# Tuning a minibinder against a Legionella response regulator domain

The target is a response regulatory domain-containing protein from Legionella, and the sequence used here may be just one domain of it.

Target sequence: MPIPFILLVEDNLIALTTIQSLAKQSQCRWLSADNAELAFSLATENQFDLIITDLGLPDFSGLELATRIRDWEVLNNKKPVPIIGLTVHAMNEEALSAGMNDLFMKPLTKADFQKLLADYVSK

The binding site combines a helix with neighboring loops, offering both nonpolar patches and polar groups. The binder, a 67-residue miniprotein, meets it with two helices.

Starting binder: NSEIERRRRKLERDRRYLPSLEEALREAEKRGSDPEYIRMLREQIRLSRRAIREEEEIIRRLEEAAQ

Here is the predicted structure of the unmutated complex.
């Protein structure tokens, strides 16, 4: 049973610490990025099982990040990584158009995190 | 000063996050949302207010030292 490897993209330290605690409690490994450009670099240099990204990032949006990752995957014949957006507002269709797999409300609960792992990582 | 600028950007991110949490809490309480979610919102609001206050003080001291 392989240990999940997750990319956490969040520019707010309080929000990031919450997600990191959930990942630790769930026995995951992770890397973190506090902006979209770093997140893109990490996503293309590593093979993550799941990417969790805030939509509101300081340089460019999590929606644009998802689009760029999908474009890179097509160009490089890579299997699409699951990408989950985090938002403080109920939003939806723009995320799917950008190539995200789902949206969750911030802050994530333990139940939310377990659902993400079950739905997207534990195949 | 690049350190002051970096800290102001962090402060602005916290200042942007806090009102979003406060609005989310009002909506969650109105709807009778999951108690764990409401508790997490309240905790993040408390931590955000503290972080803003602390960062404001650090920036103030750095600006005074640069005079």

Binder helix 1 lies near the target's Asp11, Asn12 and Val88, while helix 2 runs past the target's Ile14, Thr18, Pro107 and Thr109. All structures and binding outcomes here are computed, not measured. Each trial mutates the best binder so far, called the template, and is compared with it.

## Trial 1: Positions 37 and 48

Problem: What happens when helix 2 takes two mutations, Tyr37 to Trp and Ser48 to Arg?

Solution: The pair comes out behind in the prediction. In the template, Tyr37 hydrogen-bonds to the backbone of target Lys106 and rests against Pro107 and Thr109, while Ser48 only grazes target Ile14. The variant has no reliable placement. Losing the tyrosine hydroxyl or adding a long, charged arginine could each be responsible.

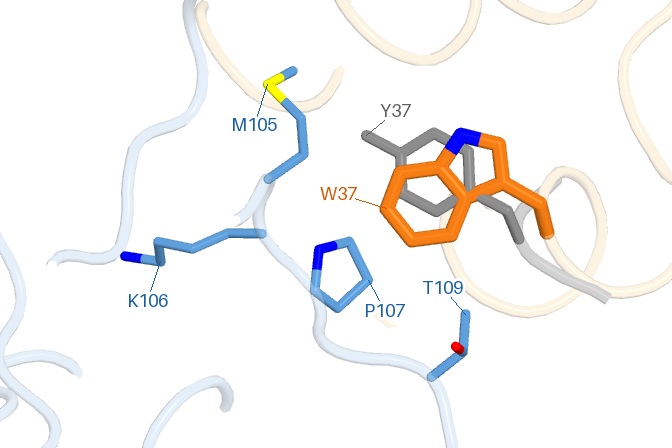
Tyr37 to Trp, overlaid on the template's pose near target Lys106, Pro107 and Thr109, with the old side chain gray, the new one orange and target residues blue. Here and below, any dashes link polar atoms that lie close in one sampled model; a bond that most other predictions lack is treated as absent in the text.

## Trial 2: Position 20

Problem: How does the binder respond to Ser20 to Tyr, in helix 1?

Solution: It underperforms in silico. The small serine sits against target Val88. An aromatic ring could in principle cover more of that nonpolar side chain, but this variant finds no dependable pose, so there are no new contacts to explain the result.

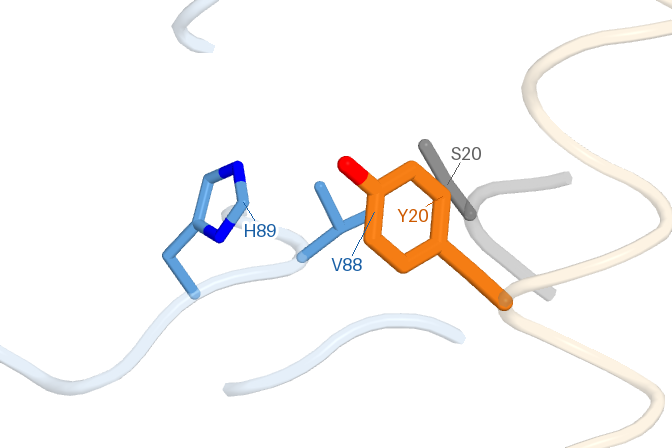
Ser20 to Tyr beside target Val88 and His89.

## Trial 3: Position 20

Problem: What about Ser20 to Phe, the same ring without a hydroxyl?

Solution: This mutation is computed to be unfavorable. Serine's contact with target Val88 again gives way to an uncertain complex. Since both rings fare poorly on this template, the tyrosine hydroxyl is unlikely to be the sole cause.

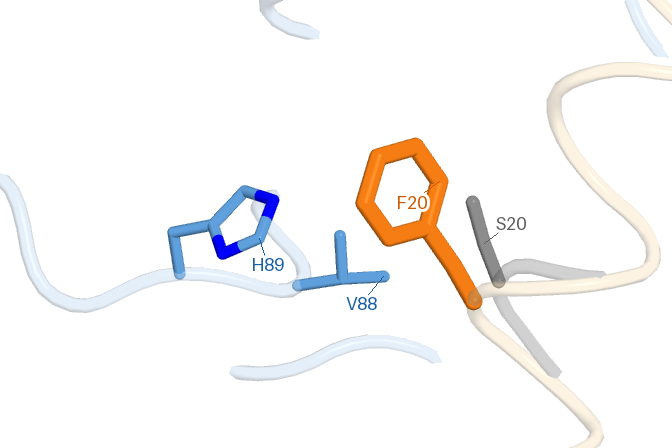
Ser20 to Phe beside target Val88 and His89.

## Trial 4: Position 41

Problem: What does Leu41 to Arg do in helix 2?

Solution: The modelled interaction gets weaker. Leu41 lies against target Pro107, a natural pairing of nonpolar surfaces. With arginine the binder cannot be placed with confidence, perhaps because a proline ring offers nothing to compensate a charge.

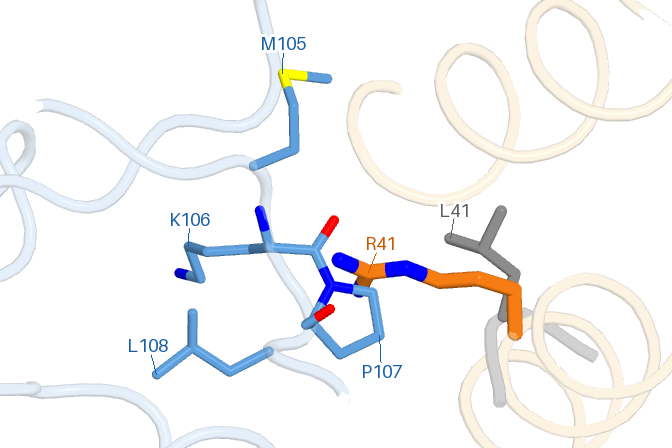
Leu41 to Arg, overlaid on the template's pose near target Met105, Lys106, Pro107 and Leu108.

## Trial 5: Position 48

Problem: How does Ser48 to Asn, in helix 2, compare with the template?

Solution: It comes out far ahead in the prediction. Where serine hardly reaches target Ile14, asparagine settles against it and hydrogen-bonds to target Asn12. The slightly longer side chain, tipped with an amide that can donate and accept hydrogen bonds, appears to fit this partly polar spot.

Elsewhere, binder Arg13 gains a hydrogen bond to the backbone of target Gly56, binder Tyr17 gains one to target Lys106, and binder Glu36 meets target Thr109. This suggests the whole binder seats better. Asn48 is carried forward into the new template.

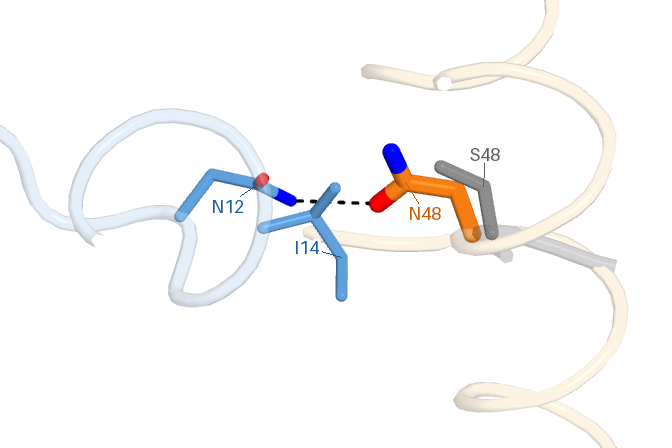
Ser48 to Asn with target Asn12 and Ile14.

## Trial 6: Position 48

Problem: What follows from Asn48 to Arg?

Solution: The modelled interaction gets much weaker. Asparagine's hydrogen bond to target Asn12 and its contact with Ile14 are given up, and no trustworthy pose emerges. Arginine can donate hydrogen bonds too, but its length and charge probably suit this spot poorly. It may also have contributed to the result of trial 1.

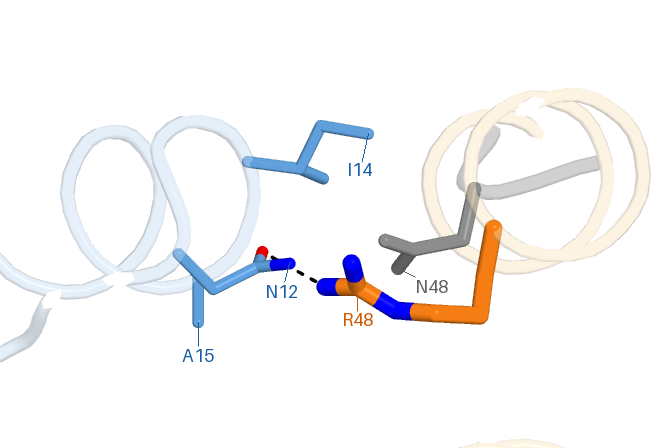
Asn48 to Arg near target Asn12, Ile14 and Ala15.

## Trial 7: Positions 10 and 36

Problem: What is the effect of Lys10 to Arg in helix 1 together with Glu36 to Arg in helix 2?

Solution: The variant underperforms by a wide margin in silico. In the template, Lys10 hydrogen-bonds to the backbone of target Asp11, and Glu36 touches target Thr109. One mutation keeps its charge and the other reverses it, but with the resulting complex unresolved, neither can be singled out.

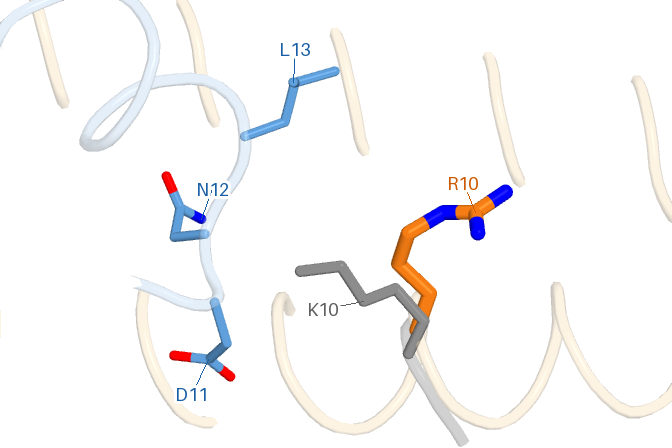
Lys10 to Arg near target Asp11, Asn12 and Leu13.

## Trial 8: Positions 17 and 21

Problem: How does helix 1 take Tyr17 to His combined with Leu21 to Ile?

Solution: The combination is computed to be strongly unfavorable, and its pose is uncertain. Tyr17 lies against target Asn12 and Lys106 and hydrogen-bonds to the latter, whereas Leu21 only brushes target Val88. Histidine may be too short to do the same job as tyrosine, though isoleucine, which is less suited to helices than leucine, could share the blame.

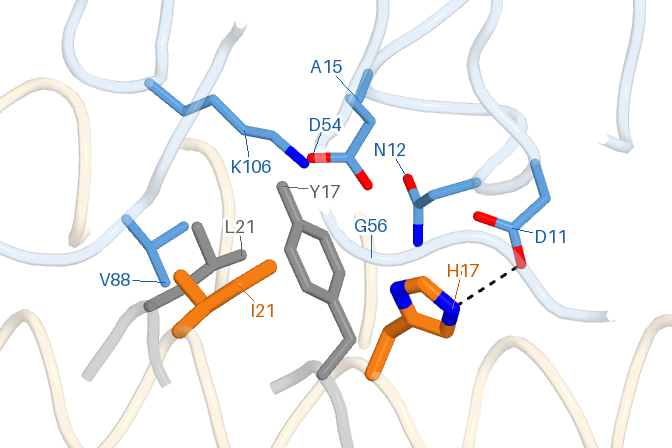
Tyr17 to His and Leu21 to Ile, with target residues including Asn12, Val88 and Lys106.

## Trial 9: Position 13

Problem: What does the binder make of Arg13 to Asn, in helix 1?

Solution: It falls far behind in the prediction. Arg13 forms a salt bridge with target Asp11, hydrogen-bonds to the Gly56 backbone and lies along Leu57 and Pro58. The short, neutral asparagine only skims Asp11 and Pro58, so charge and reach both seem to matter.

Helix 2 loosens too: binder Glu36, Tyr37 and Met40 lose contact with target Thr109, Met105 and Leu108, respectively.

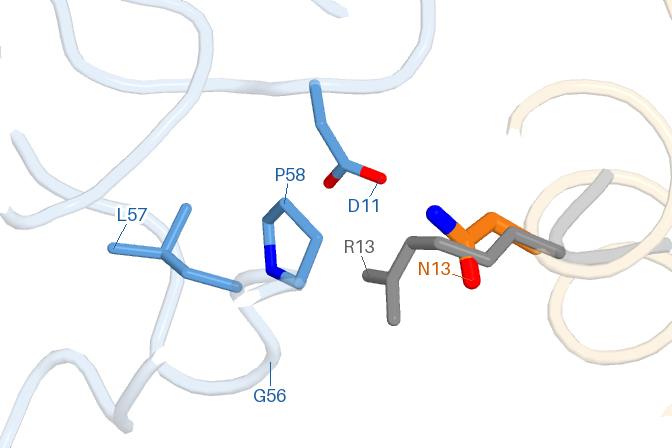
Arg13 to Asn with target Asp11, Gly56, Leu57 and Pro58.

## Trial 10: Position 17

Problem: How does Tyr17 to Trp fare in helix 1?

Solution: This mutation is computed to be highly unfavorable. Tyrosine fits against target Asn12 and Lys106, while the tryptophan variant has no convincing pose. Tryptophan is broader and lacks the hydroxyl. Taken with the histidine in trial 8, this suggests that an aromatic ring alone is not enough here.

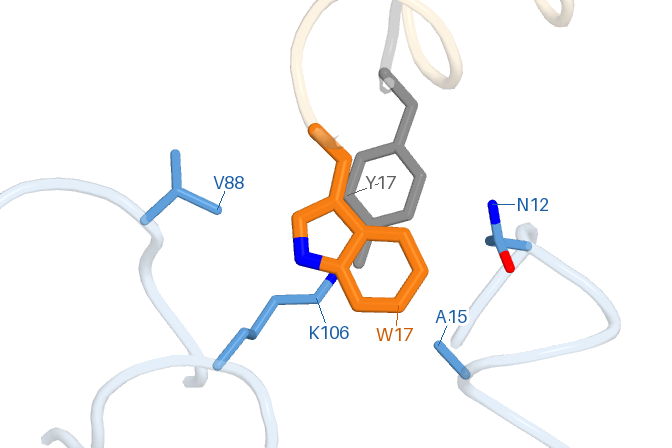
Tyr17 to Trp near target Asn12, Ala15, Val88 and Lys106.

## Trial 11: Positions 13 and 47

Problem: What comes of Arg13 to Phe in helix 1 plus Leu47 to Trp in helix 2?

Solution: The modelled interaction weakens sharply, and the binder's position becomes unclear. Phenylalanine cannot replace arginine's salt bridge to target Asp11 or its hydrogen bond to Gly56. Tryptophan adds bulk where Leu47 meets target Ile14. Trial 9 makes the loss of arginine a likely cause, but the tryptophan's share is unknown.

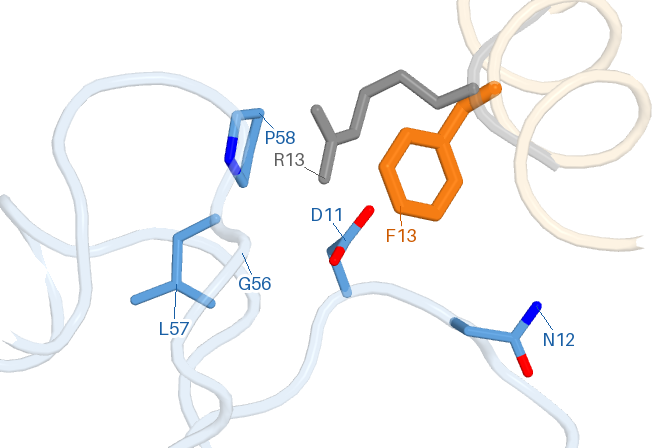
Arg13 to Phe, overlaid on the template's pose near target Asp11, Gly56, Leu57 and Pro58.

## Trial 12: Positions 20 and 40

Problem: What happens with Ser20 to Tyr in helix 1 and Met40 to Phe in helix 2?

Solution: The pair outperforms the template in silico. Ser20 has only slight contact with target Val88 and His89, but Tyr20 lies against Val88, Met105 and Lys106 and hydrogen-bonds to the Lys106 backbone. Phe40 keeps methionine's contacts with target Pro107 and Thr109, trading Leu108 for Thr18. Both rings plausibly cover nonpolar surface well.

Binder Leu21 also reaches target Pro107. In exchange, binder Tyr17 loses its hydrogen bond to target Lys106, and binder Glu36 and Tyr37 part from target Thr109 and Met105, respectively.

Tyr20 alone came out behind in trial 2, so its value may depend on Asn48, Phe40 or both, or Phe40 may supply the gain. Both mutations join the template.

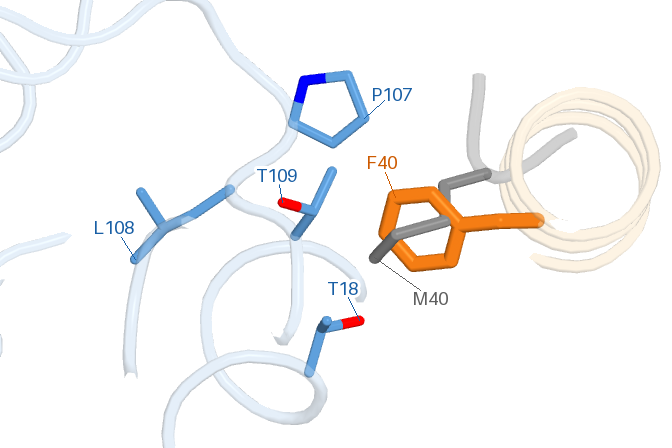
Met40 to Phe with target Thr18, Pro107, Leu108 and Thr109.

## Trial 13: Positions 10 and 48

Problem: Where do Lys10 to His in helix 1 and Asn48 to Ser in helix 2 leave the design?

Solution: They leave it far behind in the prediction. Position 10 is marginal either way: lysine now just grazes target Asp11 and Leu13, and histidine grazes Asp11 and Asp34. Ser48, however, loses the hydrogen bond to target Asn12 and most of the contact with Ile14. This reverses trial 5 and is the likelier cause, although histidine is not tested alone.

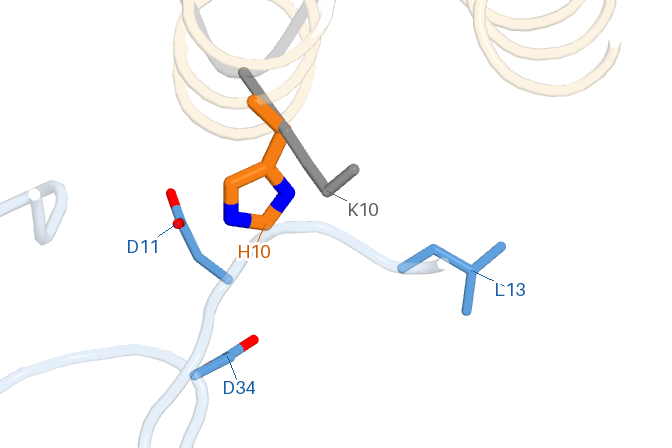
Lys10 to His near target Asp11, Leu13 and Asp34.

## Trial 14: Positions 30 and 51

Problem: What is the result of Lys30 to Arg in helix 1 with Ala51 to Tyr in helix 2?

Solution: The variant is about level with the template in the prediction. Neither lysine nor arginine at position 30 keeps in contact with the target. Ala51 touches target Ile14, and tyrosine extends that contact to Leu13 without evident benefit. Neither mutation is kept.

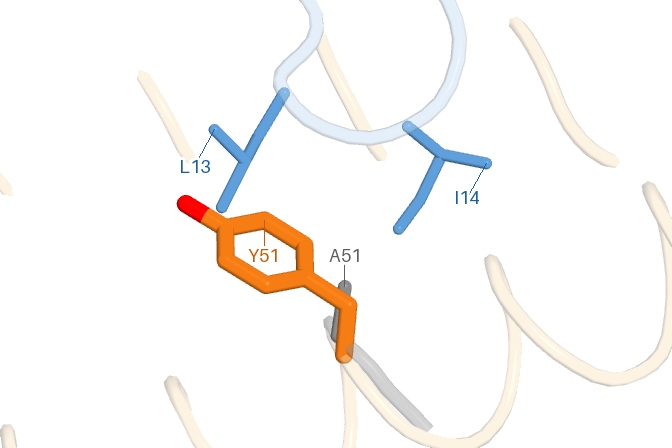
Ala51 to Tyr with target Leu13 and Ile14.

## Trial 15: Position 51

Problem: What does Ala51 to Tyr do by itself?

Solution: The modelled interaction is essentially unchanged. Tyrosine again covers target Leu13 as well as Ile14, so Arg30 was apparently not masking a gain. The contacts do not explain why the added surface brings nothing. The template keeps alanine.

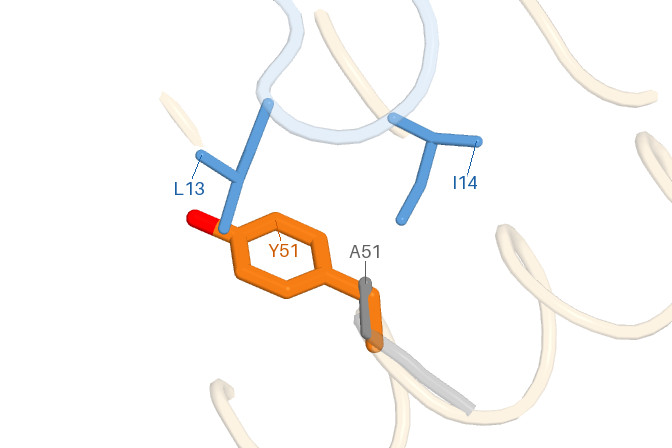
Ala51 to Tyr as a single mutation, beside target Leu13 and Ile14.

## Trial 16: Positions 40 and 44

Problem: How does helix 2 respond to Phe40 to Leu together with Gln44 to Val?

Solution: The variant underperforms badly in silico. Leu40 still meets target Pro107 and Thr109 but no longer reaches Thr18. Val44 touches target Ile14 and Pro107 but cannot make glutamine's hydrogen bond to Thr18. Binder Leu21 also loses target Pro107. Letting go of Thr18 is a plausible cause, though the two mutations cannot be separated.

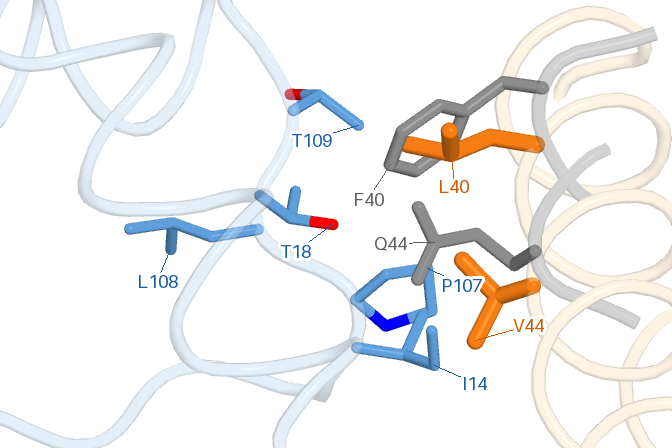
Phe40 to Leu and Gln44 to Val with target Ile14, Thr18, Pro107, Leu108 and Thr109.

## The resulting design

The best design comes from trial 12 and carries Ser20 to Tyr, Met40 to Phe and Ser48 to Asn. It comes out far ahead of the start in the prediction, with a confidently modelled interface.

Final binder: NSEIERRRRKLERDRRYLPYLEEALREAEKRGSDPEYIRFLREQIRLNRRAIREEEEIIRRLEEAAQ

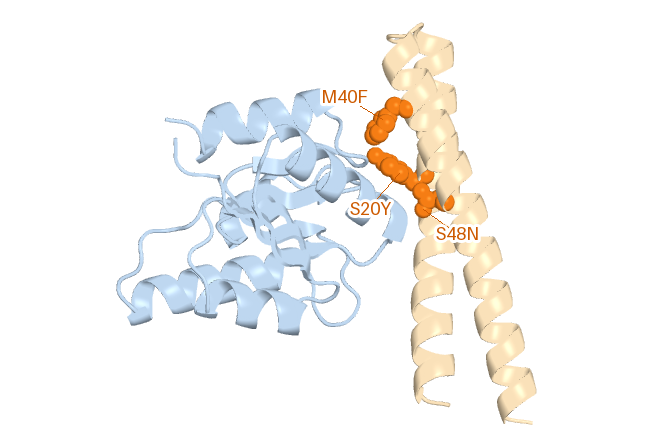
The whole final complex, with the target pale blue, the binder pale orange and side chains that differ from the start as orange spheres.

## What this target wants

The predictions favor polar side chains of the right reach. The clearest cases are binder Arg13, which pairs with target Asp11, and binder Asn48, which hydrogen-bonds to target Asn12 while touching Ile14. Binder Asp14 also bonds to target Asn12, and binder Gln44 to target Thr18, though neither is tested alone.

They also favor rings and nonpolar side chains across the target's Val88 and its stretch from Met105 to Thr109. Binder Tyr17, Leu21, Tyr37 and Leu41 sit here, along with Tyr20 and Phe40, which are supported only as a pair alongside Asn48. Binder Leu47 and Ala51 cover target Ile14, with no predicted gain from tyrosine at 51.

On the binder, the predictions argue against removing Arg13, putting tryptophan at 17, arginine at 41, or serine or arginine at 48, and shrinking positions 40 and 44 together. They also disfavor a ring at 20 as a lone change to the starting design.